Scientist: How does a small protein hold a surface that mixes greasy side chains, charges and exposed backbone? Our target is a bifunctional nuclease family protein from an Anaerolineae bacterium: MNEMTVEGILISMMSEHRILLLKEVAGDRHLPIWIGQYEADAIVIGLRNTAVPRPLTHDLLANVLADLGATVSHIEVHTLEHDTFYSYIVLRVADELLRADARPSDAIALAVRINAPIFVSDAVLERAGITVDADLSDEEDGALSAFRDFVNTMNLDDLTLP

The starting binder has 91 residues: GMEELLRILLRYLKEEGVFEEKDDEVIKAKALALFKKALREYYGEEEVKRLFKPGPEGPMPNPEALAFYFSEEQVEEIAEILADLVKRARQ

Co-folded model of the target and the binder:
């Protein structure tokens, strides 16, 4: 098991999908997990400790677990099967460890609220992990800069506006 | 190219009345939404389907899709660039 942190959420410019990006604590690999926008929003709210007037779903989950005498030991993203990541919320209840099946998005939304550690198995990282290339980072910065420069210097009359 | 994409975007901005909008935050939100629509038209539905897979939480099926993902900070920057374009086109 490899400890991970939430590096961030990436937003698609052509779809409503998001990428949850996990980063290895003791290495340079990342795990991109394709999630929906609502799942991503729940994680961002937890990451930022955004004040909300009523408990949201993952706040309620944390509260119910605590009221029942369970503590969250950690999260495990343990398996990739049929293009789907599987995870556990690992609970401690009366000196027993229990593993509750959960989507990675829900497990991580819980984890960021209560500061539980996140782990990814070696097998998952070997199959789906990536290393972020410094050259790709430079290319992305250049593309956004080029877009800005083109838009700012463009002659609108050449585009036949009404 | 970039010029063709911007022509599509400007057409959508006109059709949706964004040049008449006065609220800066509304301009940013509408312009960003229409930019997404312009990108889909520019690349075409078959290319969008090829790059993006609907379904449960899984790995990124096509690494080429990474070119269309941005941090929240980058998306805010794009929205500001688009809002400035709208304001310049009014003048």

Colleague: It must cover the greasy parts while giving buried polar groups partners. All structures and binding effects here are computed estimates, untested by experiment. Each mutant is built on the running best and compared with it, and only improvements carry forward.

Scientist: With K to E at position 14, is the binder a weaker or stronger partner?

Colleague: Neither, by prediction. K14, in the first helix, touches target P162, while glutamate finds no lasting partner. That contact seems dispensable.

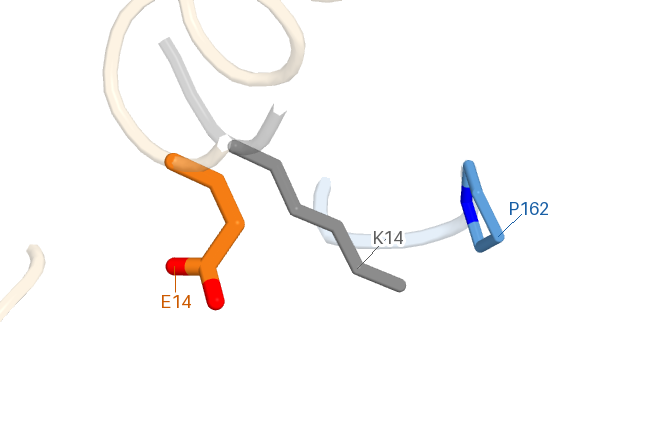
K to E at position 14 near target P162, with the old side chain gray, the new orange and target residues blue. These views use one predicted model apiece and draw its polar contacts as dashes; a bond that most other predictions lack is treated as absent in the text.

Scientist: Does pairing that edit with P to K at position 59 gain affinity?

Colleague: Yes, predicted affinity improves, making this the running best. In the binder's long loop, P59 lies against target L80, D83 and F85. Lysine keeps D83, hydrogen-bonds to target T84 and pairs backbones with target W34. Since E14 alone is neutral, lysine probably deserves the credit, perhaps by shifting the loop's alignment.

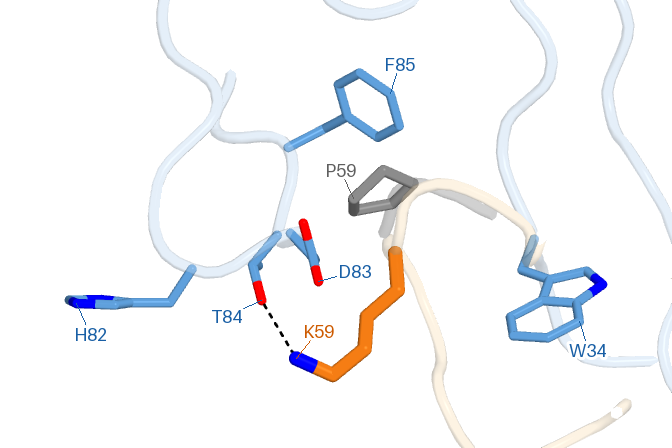
P to K at position 59, with the old binder overlaid on the new pose, near target W34, D83 and T84.

Scientist: Should F to Q at position 52 and V to P at position 75 go into affinity maturation?

Colleague: No, predicted binding suffers badly, and no reliable arrangement emerges. Loop residue F52 normally covers target M14 and S15, and V75 covers target I11. Glutamine is polar and proline disrupts helices, so either could be responsible.

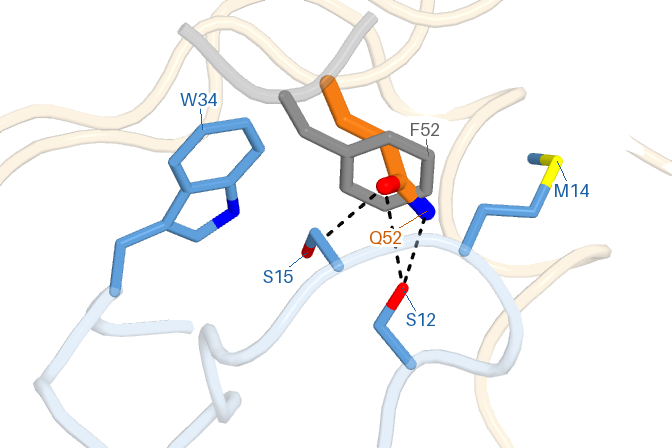
F to Q at position 52 near target M14, S15 and W34.

Scientist: Does the mutant with P to D at position 61 and V to T at position 75 retain less affinity?

Colleague: Yes, less is predicted. P61 nestles against target I19, P32, I33 and W34, whereas aspartate sits near the like-charged target D83. Threonine only grazes target I11. Both plausibly sacrifice nonpolar packing.

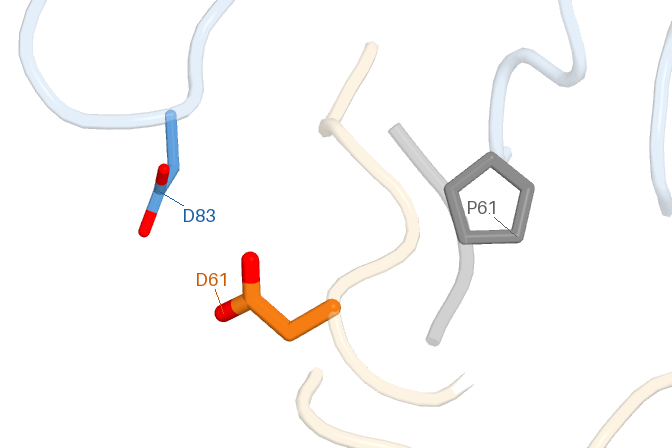
P to D at position 61, with the old binder overlaid on the new pose, near target D83.

Scientist: Do M to K at position 2 and K to R at position 59 make a weaker or stronger partner?

Colleague: Weaker, the models suggest. M2 touches target F147 and F150, but lysine keeps only F150. Arginine trades the backbone bond with target W34 for one with target D83 and approaches positive target R127. Either edit could cost binding.

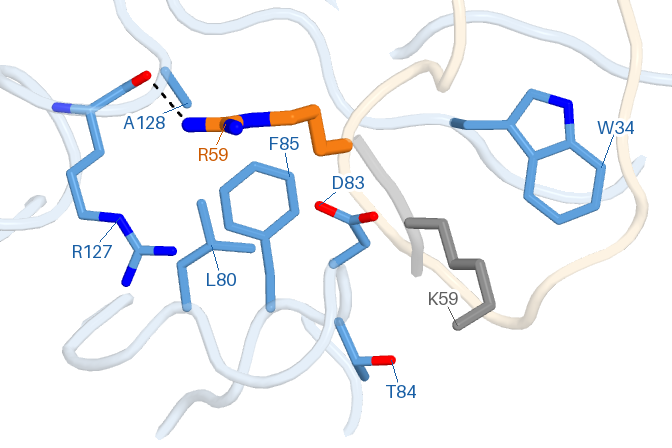
K to R at position 59 near target W34, D83 and R127.

Scientist: Is S to F at position 71 a gain-of-affinity edit?

Colleague: No, predicted affinity falls sharply. Loop residue S71 hardly reaches target L10. Phenylalanine finds target A143 and L144, but binder F68 loses its hold on target M13 and M14, and binder Y69 its hydrogen bond to target W34. The bulk apparently dislodges its neighbors.

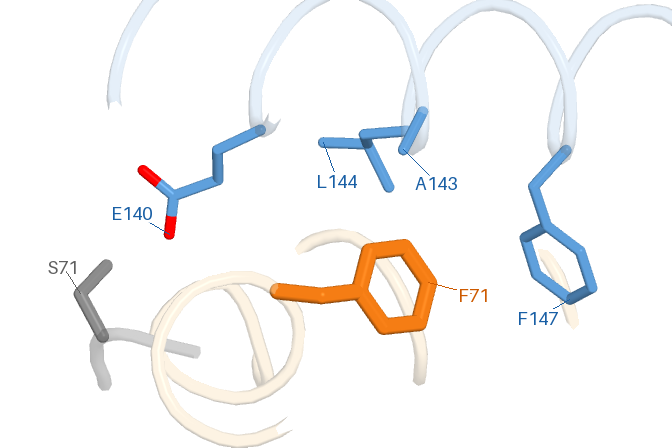
S to F at position 71, with the old binder overlaid on the new pose, near target A143 and L144.

Scientist: Should we advance E to Q at position 3 with L to A at position 82?

Colleague: No, they are expected to undermine binding. Glutamine keeps the contact with target L159 and adds target F150. Alanine loses leucine's faint touch on target F147. Those contacts hardly explain the decline, though L82 might support the binder's fold.

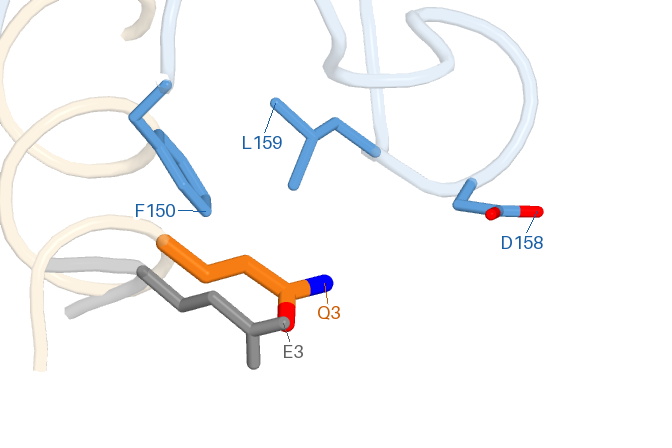
E to Q at position 3 near target F150 and L159.

Scientist: Is less affinity retained with R to F at position 7 and R to N at position 88?

Colleague: Yes, in the models. R7 bonds to target D158's backbone and touches target L159, and phenylalanine does neither. In the last helix, R88 bonds to the backbone of target V151, N152 and M154. Asparagine, probably too short, just rests on target L156.

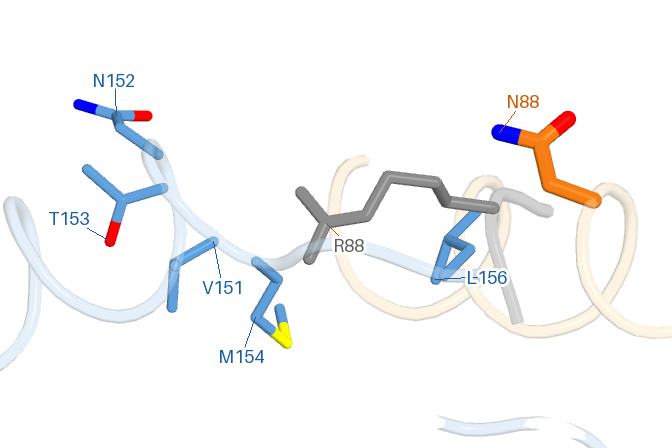
R to N at position 88 near target V151, N152, M154 and L156.

Scientist: Weaker or stronger with K to N at position 36 and E to L at position 72?

Colleague: Weaker, by prediction. Asparagine keeps lysine's contact with target M13 and adds a hydrogen bond. Leucine swaps a salt bridge with target R48 for packing on target I11 and V44. Binder F68 and F70 also lose contacts with M13, so the new interactions apparently don't compensate.

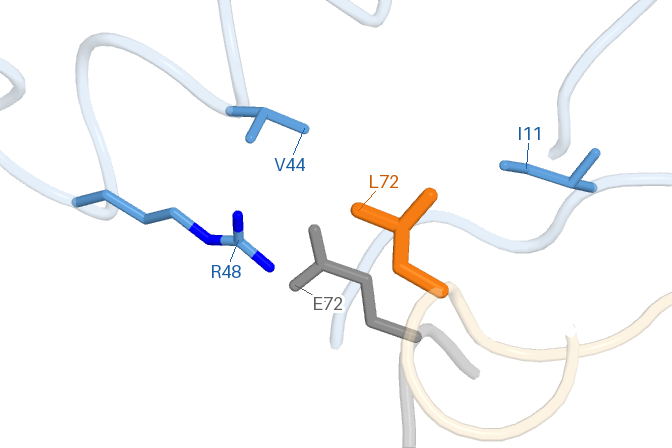
E to L at position 72 near target I11, V44 and R48.

Scientist: Does A to Y at position 65 gain affinity?

Colleague: No, a large loss is predicted. Alanine, in the fourth helix, brushes target W34. Tyrosine finds no stable partner, and binder F35 loses target M13. Crowding is possible, but the contacts don't explain so large a drop.

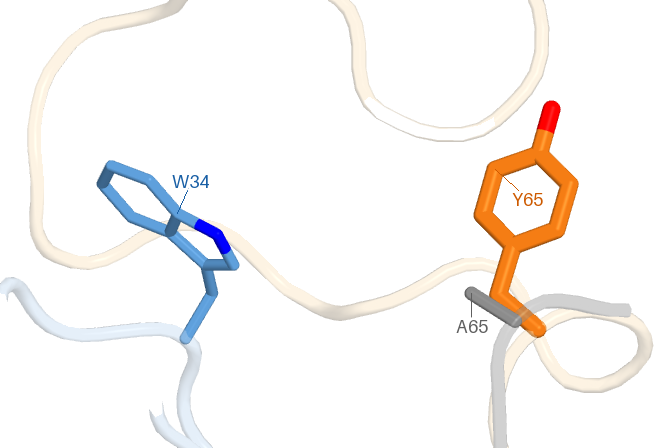
A to Y at position 65 near target W34.

Scientist: Do L to P at position 51 and I to T at position 78 belong in the maturation round?

Colleague: No, modeled binding declines. Proline loses leucine's light contact with target M14 and W34 and may distort the third helix. I78 spans target M13 and L144, while the smaller, polar threonine reaches only L144.

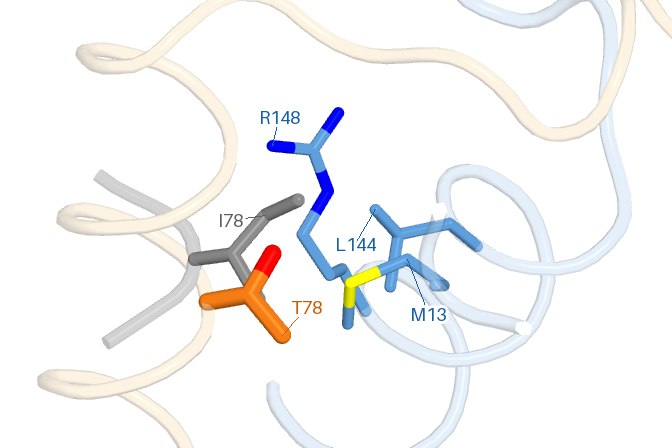
I to T at position 78 near target M13 and L144.

Scientist: Does K to P at position 53 leave less affinity?

Colleague: No, it is predicted to hold more, and becomes the running best. Lysine only skims target H17. Proline settles against target W34, and binder Y69 picks up H17. Proline's ring may also stiffen the loop in a useful shape.

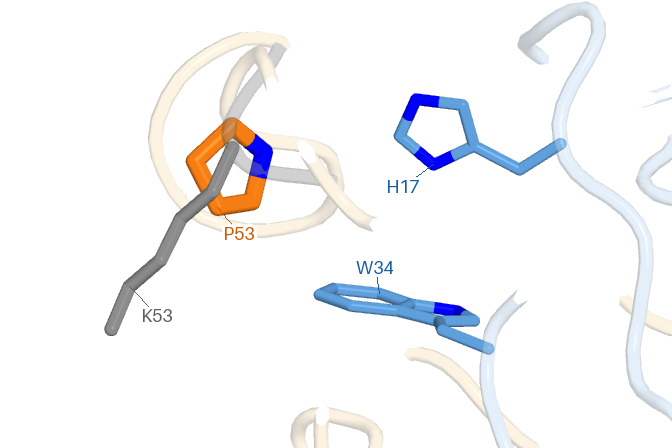
K to P at position 53 near target H17 and W34.

Scientist: Do F to Y at position 52 and E to D at position 57 weaken or strengthen the partnership?

Colleague: They weaken it, the models say. Tyrosine exchanges target H17 for W34 and hydrogen-bonds to target S12. Aspartate keeps glutamate's contacts, including the salt bridge to target R103 and hydrogen bond to target S105. Binder P56 loses H17 and W34, but the cause is unclear.

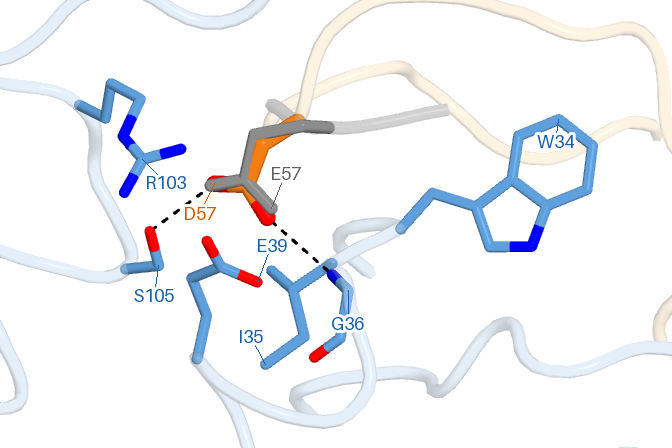
E to D at position 57 near target E39, R103 and S105.

Scientist: Is affinity gained with L to N at position 10 and F to N at position 70?

Colleague: No, predicted affinity drops. Leucine's packing on target L159 and L161 largely disappears. N70 preserves the backbone bond with target I11 but loses the ring's contact with target M13. Polar amides seem poor covers for these greasy patches.

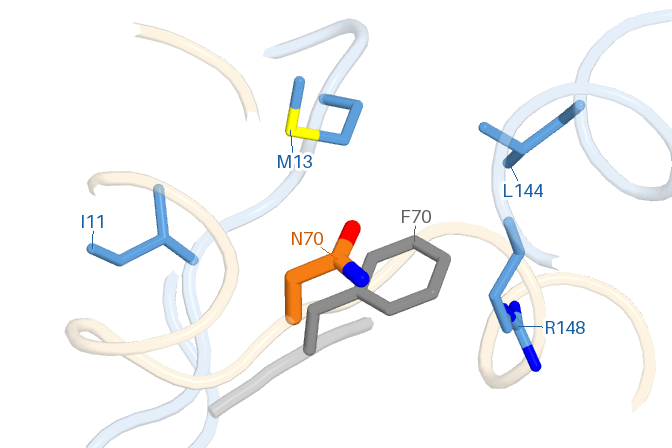
F to N at position 70 near target I11 and M13.

Scientist: Should K to E at position 59 go forward?

Colleague: No, it is expected to hurt binding. Glutamate gains a salt bridge with target R127 but approaches negative target D83 and loses the backbone bond with target W34. Like proline and arginine, it occupies the target's L80 and F85 patch, so loop alignment may matter more than charge.

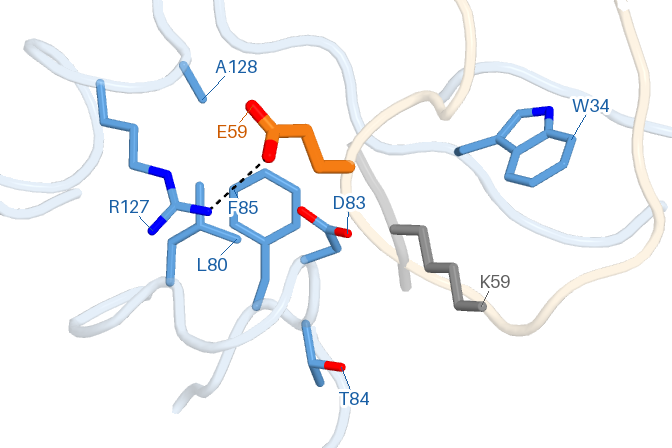
K to E at position 59 near target W34, D83 and R127.

Scientist: Does the mutant with R to E at position 7 and M to L at position 60 retain less affinity?

Colleague: No, more is predicted, so it becomes the running best. Glutamate keeps target L159 but drops the bond to target D158. Leucine keeps methionine's contacts with target L80, D83, F85 and A128, while binder P53 moves from target W34 to bond with H17. Leucine may fit more snugly, or glutamate suit the acidic target tail, but neither edit is isolated.

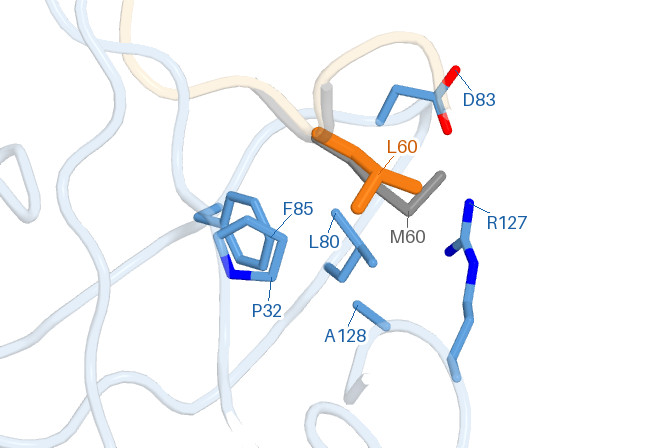
M to L at position 60 near target L80, D83, F85 and A128.

Scientist: Weaker or stronger with L to D at position 39 and F to M at position 52?

Colleague: Much weaker, by prediction. L39, in the second helix, covers target M13 and M14, which aspartate scarcely reaches. Methionine keeps target M14 and S15 but loses S12 and H17. A charge beside those target methionines is probably costly, though both edits may contribute.

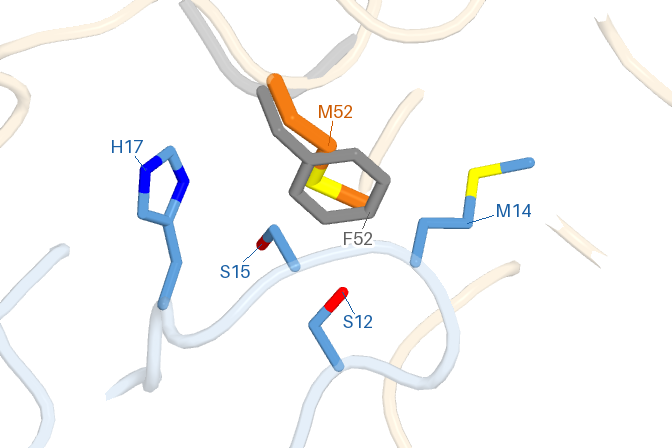
F to M at position 52 near target S12, M14, S15 and H17.

Scientist: Is A to W at position 67 a gain-of-affinity edit?

Colleague: No, predicted affinity is about unchanged. Alanine has no regular partner, and tryptophan reaches target E139 and G142. Extra contact with that polar stretch apparently adds little.

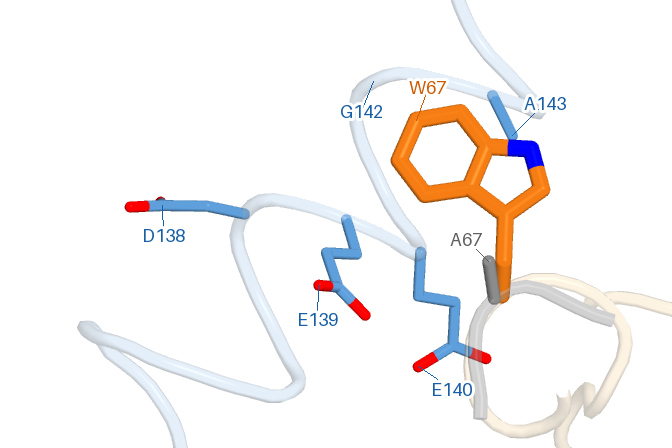
A to W at position 67 near target E139 and G142.

Scientist: Which design comes out best overall?

Colleague: The one carrying E7, E14, P53, K59 and L60, predicted to bind far better than the start: GMEELLEILLRYLEEEGVFEEKDDEVIKAKALALFKKALREYYGEEEVKRLFPPGPEGKLPNPEALAFYFSEEQVEEIAEILADLVKRARQ

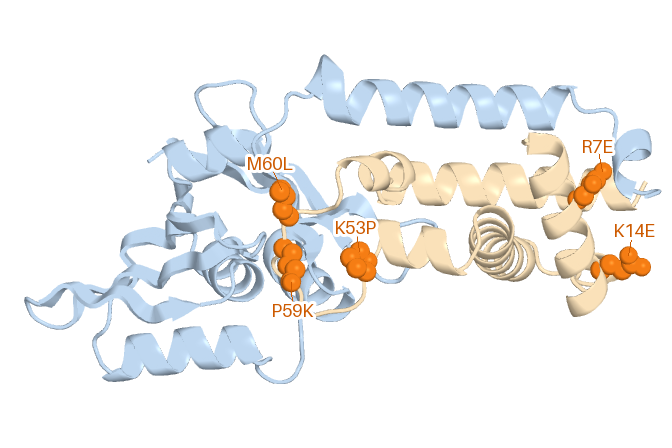
The final complex, with the target pale blue, the binder pale orange and changed side chains as orange spheres.

Scientist: So what does this target want?

Colleague: The predictions favor nonpolar cover for target I11, M13 and M14 from binder L39, F52, F70 and V75, and for the target's last helices from binder M2, L6, L10, I78 and I81. In the loop, they favor proline at 53, lysine at 59 pairing backbones with target W34, and nonpolar residues at 60 and 61. Binder E57 and E72 supply acids for target R103 and R48, while R88 reaches the target's backbone. Much of this rests on paired edits, so individual roles remain inferences. The models discourage polar replacements on greasy patches, proline within helices, and bulky rings at binder positions 65 and 71.